# A nanobody against an Arthrobacter abasic site processing protein

The starting design is a nanobody that rests its three CDR loops on an acidic face of its target, the abasic site processing protein from Arthrobacter.

Target sequence: MCGRFSVGFEADDLSRKLDALLRDDTVYPSPALQFNPTDPVTFLRGRNGDDGSLRRELAVGRWGLIPSFAETFDSRLPSWNARSETAATLPSFKASLQKWRAVVPVSAYYEYKKSGPGRKDPKQRYIVEPDGDIITFAGLFAFWRDESVADNRDPRAWRLSCSILTMPTPPEEAHAGLHYLHDRLPVPLAPDMINDWIDPGEKNGAGLLDAVLADAYGVASSWKLRPVDLVDGNTRLVEVPNPVA

Starting nanobody: EVQLVESGGGLVQPGGSLRLSCAASGFTRFIHRMYWVRQAPGKGLEWVATIGALGSLTYYVDSVKGRFTISRDNAKKSLYLQMNSLRAEDTAVYYCARDINLDREVSLGDLDGLYRGQGTLVTVSS

Folding the sequences together gives this model.
Amino acid sequence: MCGRFSVGFEADDLSRKLDALLRDDTVYPSPALQFNPTDPVTFLRGRNGDDGSLRRELAVGRWGLIPSFAETFDSRLPSWNARSETAATLPSFKASLQKWRAVVPVSAYYEYKKSGPGRKDPKQRYIVEPDGDIITFAGLFAFWRDESVADNRDPRAWRLSCSILTMPTPPEEAHAGLHYLHDRLPVPLAPDMINDWIDPGEKNGAGLLDAVLADAYGVASSWKLRPVDLVDGNTRLVEVPNPVA
Amino acid sequence: EVQLVESGGGLVQPGGSLRLSCAASGFTRFIHRMYWVRQAPGKGLEWVATIGALGSLTYYVDSVKGRFTISRDNAKKSLYLQMNSLRAEDTAVYYCARDINLDREVSLGDLDGLYRGQGTLVTVSS
Repeated sequence: MCGRFSVGFEADDLSRKLDALLRDDTVYPSPALQFNPTDPVTFLRGRNGDDGSLRRELAVGRWGLIPSFAETFDSRLPSWNARSETAATLPSFKASLQKWRAVVPVSAYYEYKKSGPGRKDPKQRYIVEPDGDIITFAGLFAFWRDESVADNRDPRAWRLSCSILTMPTPPEEAHAGLHYLHDRLPVPLAPDMINDWIDPGEKNGAGLLDAVLADAYGVASSWKLRPVDLVDGNTRLVEVPNPVA
Repeated sequence: EVQLVESGGGLVQPGGSLRLSCAASGFTRFIHRMYWVRQAPGKGLEWVATIGALGSLTYYVDSVKGRFTISRDNAKKSLYLQMNSLRAEDTAVYYCARDINLDREVSLGDLDGLYRGQGTLVTVSS
């Protein structure tokens, strides 16, 4: 379950790395070794001009997608992930896939490898790191209207949330480490696909998703895994010399 | 190694039609945004039309809306511009184009960010 990641960059660093504007009305999360479901997280979205120009913008939203039709800005569903196999048809995700696609930039993500099938069997945290310094996940986002705020122009009237798309992990021959770590892979984007992915004018989001999925194992092929623990209230990362899994 | 080759230009009377083609080669994949731009005699480059990766998203400069249609065939790595109801002011060299850099925002106010072919001349004259 792809539910933990690190971001080691300040908002200004992400703005430069992604060629994306910051919003004056937004408080961006500080760098942290671990972000959890429901935390506010930074994501990239696109905006069109009338001439087809595409502006990149960094937004902040709840990690756990809340669709526009929800009664409250909350969910008991694990909507911080969206399965690529069903995102085009599930009510919570289909509108976002059609128009409101996001990129979630991270430094690394965490996953747990079990030593056996039982609930009591030990599990080991692994960090999954890119060859460079950033991973860009394919995601979805949604707007939710807070009707307690009367003025639609008030920034508080619109609450944002996002989800990270997932797919099956690669076969063993493509990446043994990822194959044996977990059965789901957060979907990565190649840098040259980001503009096409975030373009809200492109209504064939399912077709874009197919193209992104076709590249994903290649993008992930250079990722490395290390067994780690987070200590001192998740403020310090340490390597595990003799992992149990 | 990336090449864009335009064709289909020529001399046509006002009110006539032409269809421009662009053959792309050297791309690993042909699914990114593409453009037509033009340069009238003695003038700078002007953006004409944009098409999205899968062909469903299109934008046009106001002066050609309703007369020009951009389209693409990704399997053939080809881009097209159907030009109808041509006017004298449409006389220009027409270029197909792509973004030079795919890792930054797209601004069409400055066309220096576009890679373009050699162009094809369209002359609209009575």

Numbering runs sequentially along each chain and follows no antibody scheme. CDR1 meets the target's D192, D196, D199 and D215, CDR2 lies along the stretch from G201 to L208, and CDR3 reaches the target's D19 and the strand carrying L54 and R56. Nothing here is measured: all structures and effects on binding are computed.

Each variant is built on, and compared with, the best design so far, called the template. Replacements are always in the binder.

## Across the three loops

Do L54F and E105P strengthen the binder's hold on the target?

No, predicted binding stays roughly where it is, and the template is unchanged. Binder F54 covers the same patch as leucine and adds a backbone hydrogen bond to target E202. P105 removes a negative charge beside target D19 but gives up a backbone hydrogen bond to it. Binder R29 also loses its salt bridge to target D192, so gains and losses may cancel.

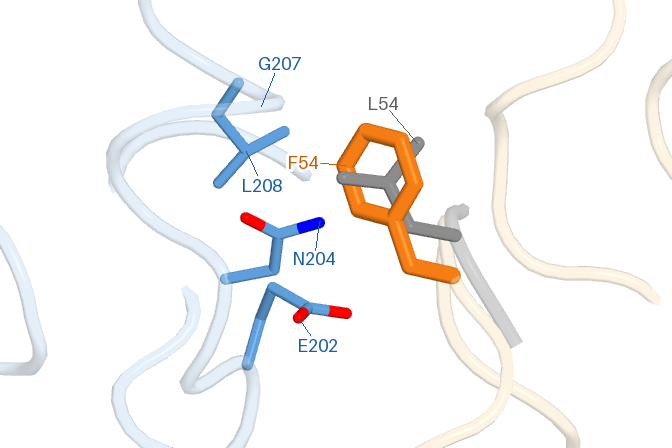
L54F beside target E202, N204, G207 and L208, with the old side chain gray, the new one orange and target residues blue. Each close-up shows one of several predicted models, with close polar atoms joined by dashes; the discussion ignores those that don't recur across predictions.

In which direction do R29F, R33K, V106Y and S107E shift affinity?

Sharply downward, by prediction. In the template, binder R29 forms salt bridges with target D192 and D215, and binder R33 with target D199. The variant cannot be placed reliably, but removing a positive charge and adding a negative one plausibly suits this acidic surface poorly.

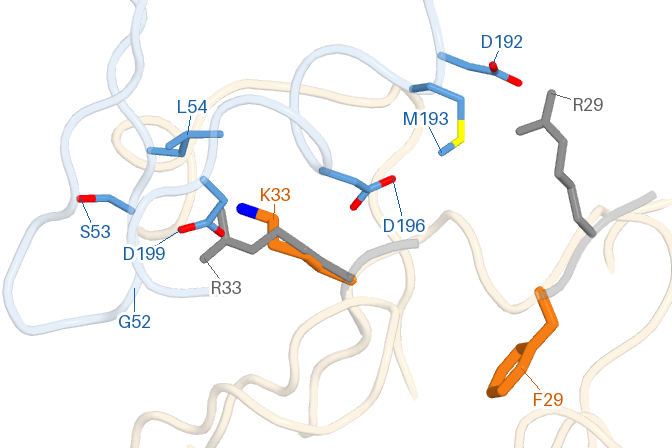
R33K and R29F laid onto the template's pose, near target D192, M193, D196 and D199.

Where does the variant with A53W and S56Y land relative to the template?

Far below it in predicted binding, with no dependable pose. Binder A53 sits against target D196, and binder S56 hydrogen-bonds to target E202. Large aromatic rings may not fit where these small side chains do.

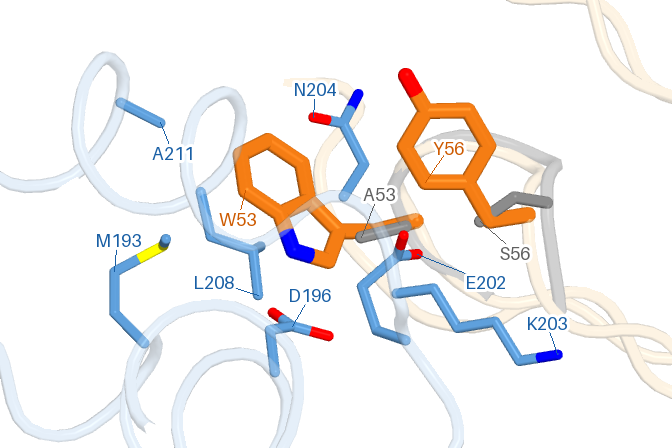
A53W and S56Y laid onto the template's pose, near target D196, E202 and K203.

Do R33A, L54F, R104K and V106I tighten the binder's grip?

No, modelled binding is far weaker and the pose is uncertain. Alanine cannot reproduce binder R33's salt bridge to target D199 or its hydrogen bond to the backbone of target G52. The other replacements are chemically milder, making R33A the likeliest cause, though it is not isolated.

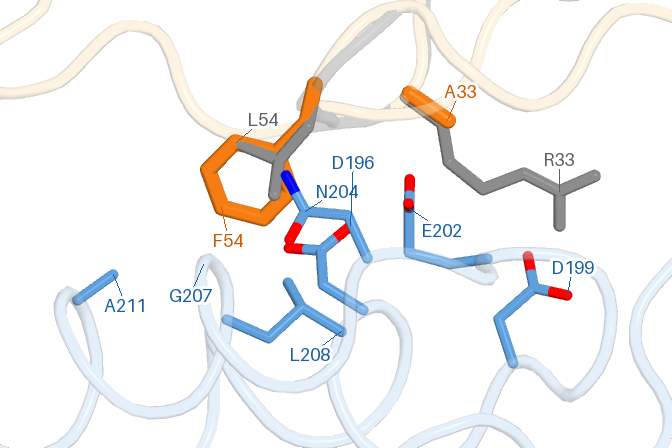
L54F and R33A laid onto the template's pose, near target D199, E202 and L208.

Which way does affinity move with R33Y and V106Y?

It is expected to drop steeply. Tyrosine removes the charge facing target D199, and at binder position 106 it puts a large ring where valine fits against target L54. Without a trustworthy pose, either remains a possible cause.

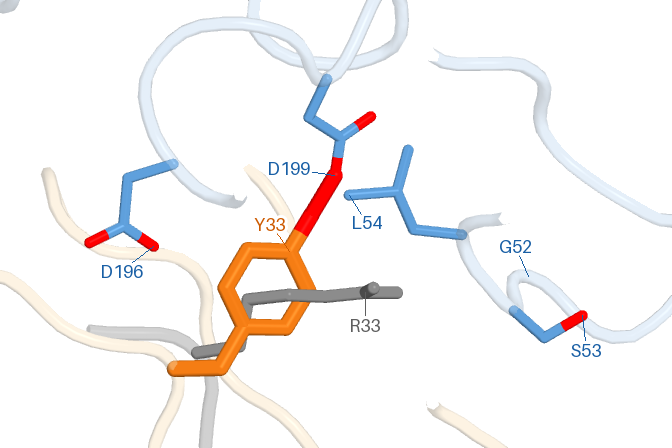
R33Y with target G52, S53, L54, D196 and D199.

How does the variant with D103P and R104H compare with the template?

Its computed binding falls far short, and no clear pose emerges. Binder D103 and R104 use their backbones to hydrogen-bond with target R56 and N195, respectively. Proline may distort that stretch, while histidine gives up most of the positive charge near target D19.

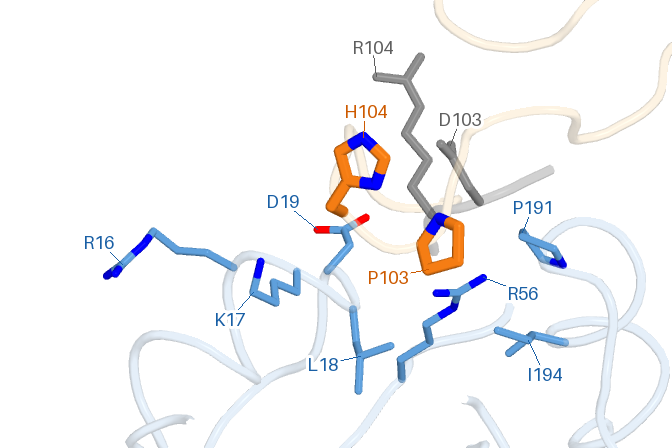
D103P and R104H near target D19, R56 and P191.

## CDR2 and its neighbours

Do A53S and L54F strengthen binding?

Yes, predicted binding improves, and this variant becomes the template. Binder S53 turns alanine's simple contact with target D196 into a hydrogen bond, and the backbones of both new residues bond to target E202. Binder F54 still lies against target N204, G207 and L208. A hydroxyl that adds little bulk seems to suit position 53, although the two replacements share the credit.

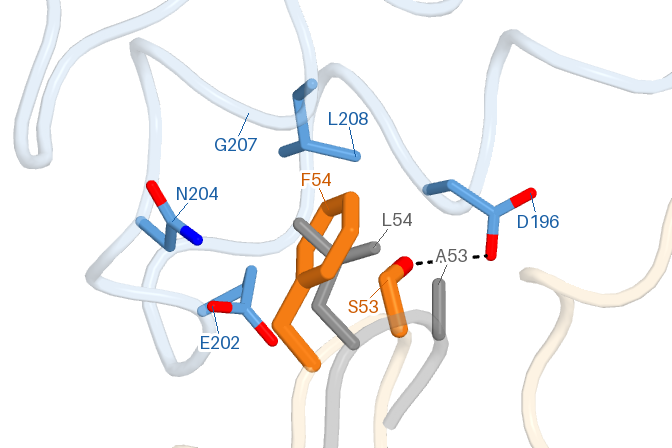
L54F and A53S with target D196, E202, N204, G207 and L208.

In which direction do R29Q and Y59W push affinity?

Predicted affinity falls a long way, and the pose is unresolved. Glutamine cannot keep binder R29's salt bridges to target D192 and D215. Tryptophan is larger than binder Y59 and lacks its hydroxyl, which may cost the hydrogen bond to target N48.

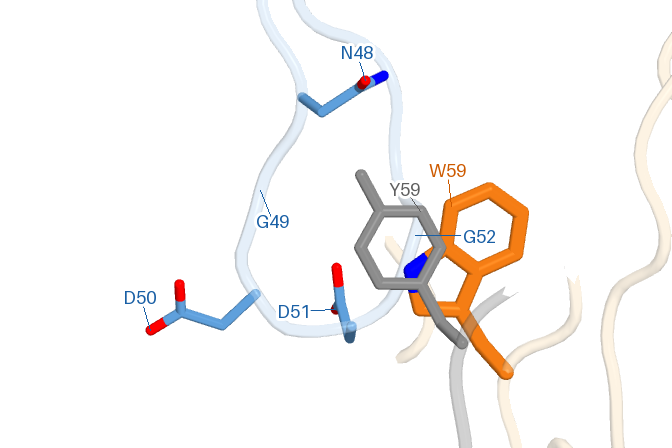
Y59W beside the target stretch from N48 to G52.

Where do R33T and D103Y leave the design?

Far below the template in modelled binding. Binder T33 hydrogen-bonds to target D196 but loses arginine's links to target G52 and D199. Binder Y103 settles against target L18, P191 and I194, where aspartate only grazes the target. These gains apparently fail to offset the losses, which include the backbone bonds from binder S53 and F54 to target E202.

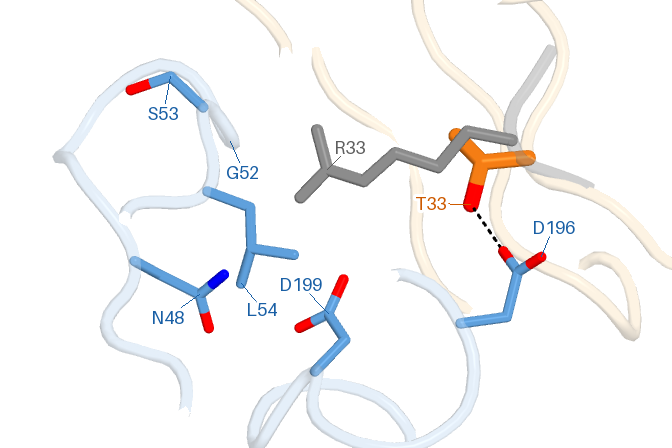
R33T near target G52, D196 and D199.

Do S53R, G55R, L102Q and D103E give a firmer hold?

No, the predicted hold is far weaker, with no reliable placement. The arginines may crowd CDR2, where binder S53 fits against target D196 and E202. L102Q also makes the side chain resting on target D192 polar. Adding positive charge is evidently no guarantee against an acidic target.

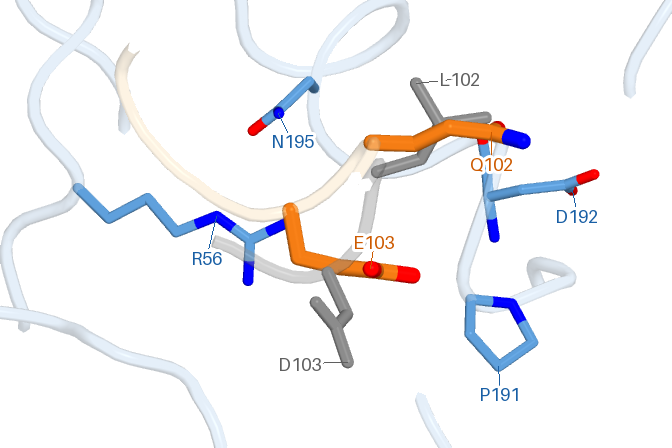
L102Q and D103E laid onto the template's pose, near target R56, P191, D192 and N195.

Which way do I31K, R33Q, L57Q and Y59F move affinity?

Far downward, by prediction. No convincing pose is found, so the clues come from the template. R33Q removes the charge paired with target D199, and Y59F removes the hydroxyl that probably bonds to target N48. The other replacements put polar groups where nonpolar side chains meet target M193 and G201.

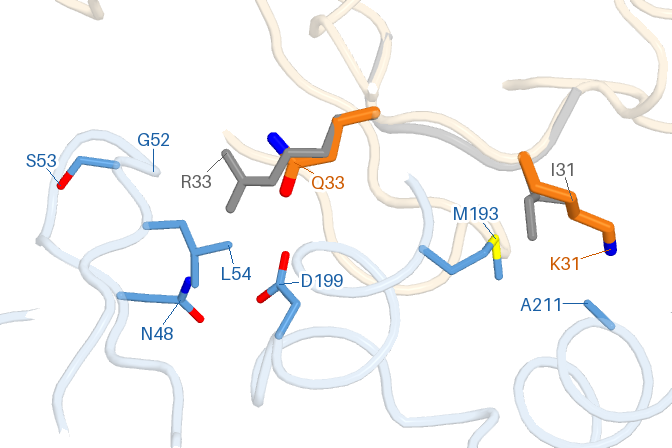
R33Q and I31K laid onto the template's pose, near target G52, M193 and D199.

## CDR3 and the flanks of CDR2

Where does the variant with L57S, R104K, E105P and V106I land?

Far above the template in predicted binding, and all four replacements are carried forward. Binder S57 hydrogen-bonds to target D199, which leucine merely touches. K104 forms a salt bridge with target D19, while P105 removes the neighbouring negative charge and rests against target D19 and R56. I106 keeps valine's backbone pairing with target L54 and also reaches target N195.

No single replacement can claim the gain. However, L54F, R104K and V106I now all belong to the template, which points further toward R33A as the problem in their earlier combination.

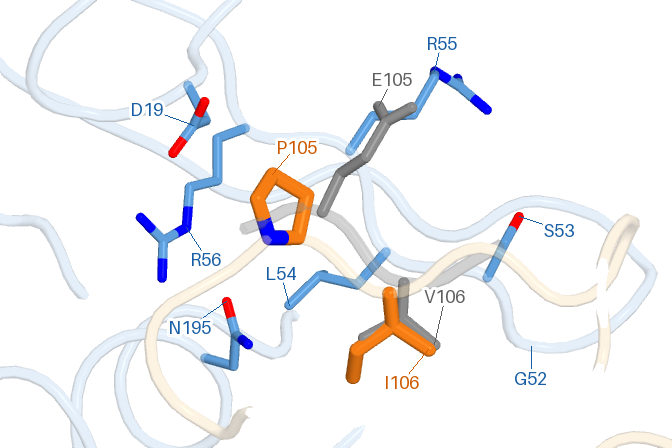
V106I and E105P with target D19, L54, R56 and N195.

Do S53R, R29G, Y59I and S107R strengthen the interaction?

No, computed binding is far weaker. Binder R53 does form a salt bridge with target D196, but G29 loses the one to target D215, and I59 loses the hydrogen bond to target N48 along with contact to target D51 and G52. Binder R107 finds no lasting partner. The new ion pair seems too little compensation.

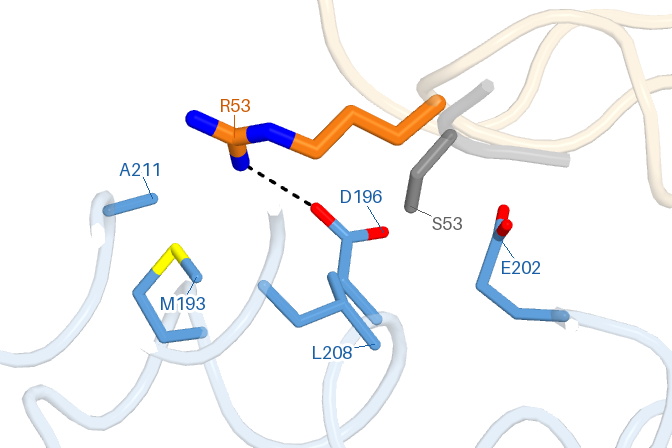
S53R near target M193, D196 and E202.

## CDR1 and the edges of the interface

In which direction do T28K and G52S shift affinity?

Upward, by prediction, and this variant becomes the template. Binder K28 reaches target D215 for a salt bridge, where threonine has no steady contact. Binder S52 hydrogen-bonds to target E202, which glycine only brushes. Both give an underused position an acidic partner, a plausible source of the gain.

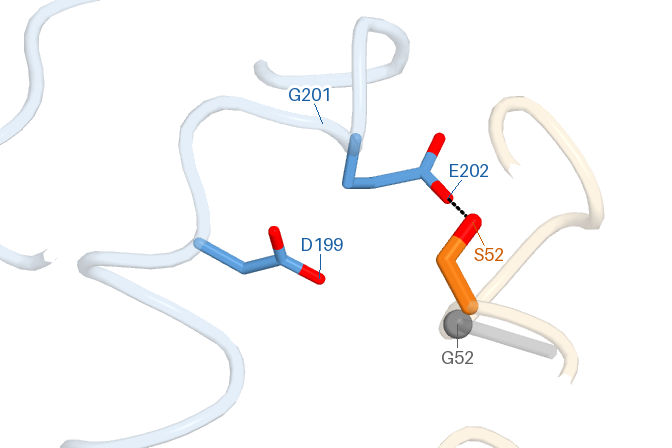
G52S beside target D199, G201 and E202.

Where does the variant with K28E, R29L, T50S and D103I stand?

Far below the template in predicted binding, and in a different pose. Binder positions 28 and 29 lose their salt bridges to target D215, and position 50 loses its hydrogen bond to the backbone of target D51. Binder I103 pairs with the backbone of target G218 in place of aspartate's contacts with target R56, P191 and D192. Repulsion between binder E28 and target D215 may encourage the shift.

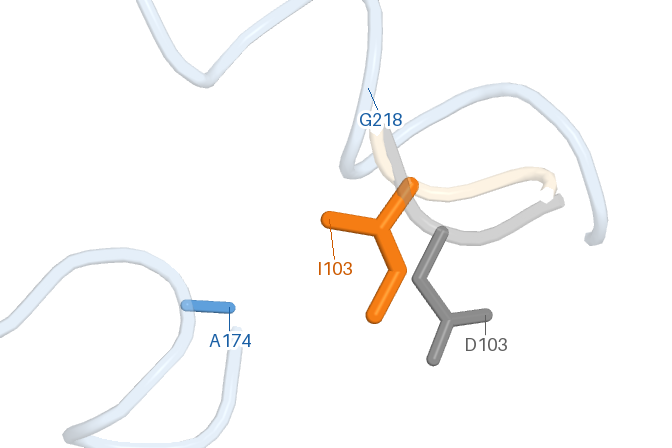
D103I near target A174 and G218, with the old binder laid onto the new pose.

Do I100L and S107D improve the binder's hold?

No, modelled binding stays about level, and neither is kept. Binder position 100 makes no steady contact with either side chain, and D107 only skims target S53. Binder L108 gains a backbone hydrogen bond to that same serine, with no evident benefit.

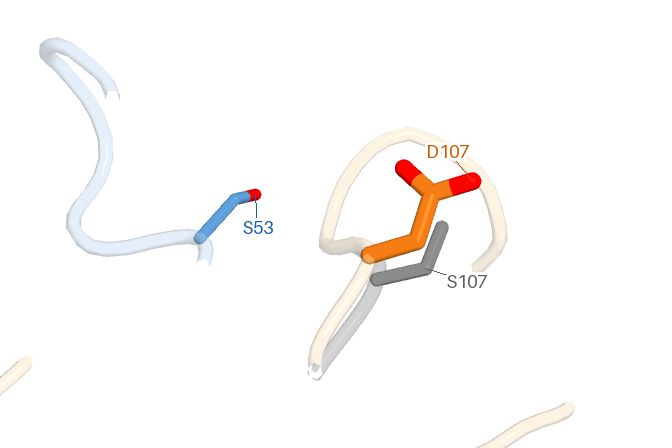
S107D beside target S53.

Which way does affinity go with H32V and S57L?

It is expected to fall sharply. Binder V32 loses histidine's hydrogen bond to target D196, and binder L57 still touches target G201 but no longer bonds to its backbone. CDR1 also rearranges, with K28 trading target D215 for D192. Since earlier templates accommodate leucine at 57, H32V may matter considerably, but the effects are not separated.

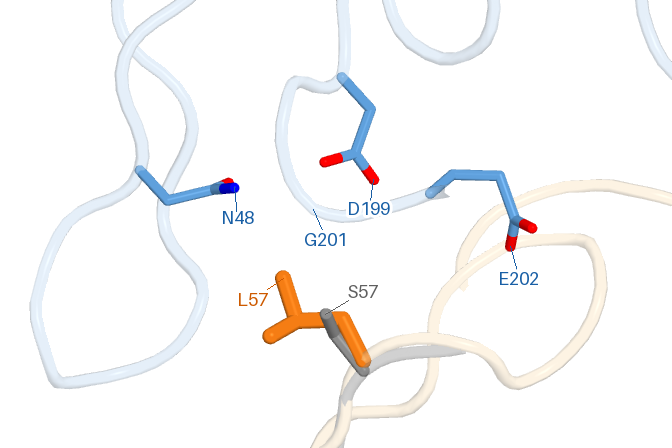
S57L near target N48, D199, G201 and E202.

## The whole interface

The best design carries T28K, G52S, A53S, L54F, L57S, R104K, E105P and V106I. Its predicted binding is far better than that of the starting design, and its interface is modelled with confidence.

Final nanobody: EVQLVESGGGLVQPGGSLRLSCAASGFKRFIHRMYWVRQAPGKGLEWVATISSFGSSTYYVDSVKGRFTISRDNAKKSLYLQMNSLRAEDTAVYYCARDINLDKPISLGDLDGLYRGQGTLVTVSS

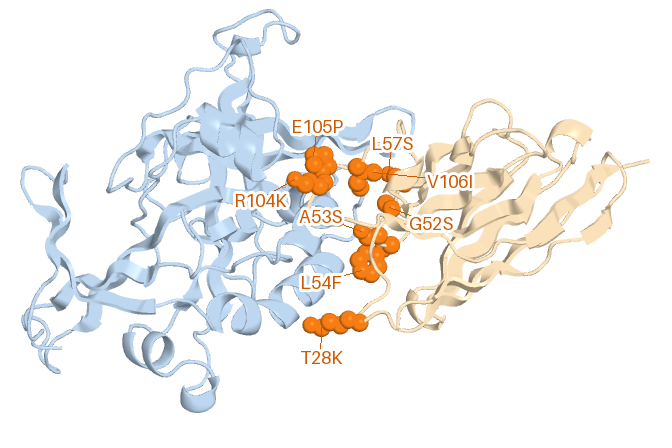
The final complex, with the target pale blue, the binder pale orange and side chains that differ from the start as orange spheres.

What does this target want from a binder?

The predictions favor well-placed positive charges: binder K28 and R29 at target D215, R33 at target D199, and K104 at target D19. They also favor hydrogen-bonding side chains, with binder H32 at target D196, Y59 at target N48, and small serines at binder positions 52, 53, 56 and 57 around target D196, G201 and E202. Nonpolar contact comes from binder F54 against target G207 and L208, P105 against target D19 and R56, and I106 against target L54.

The predictions disfavor variants that replace binder R29, H32, R33, Y59 or D103, put a bulky residue at 53, or put tyrosine at 106. Because every variant combines replacements, these preferences are inferences, firmest where the pattern repeats, as it does for R33.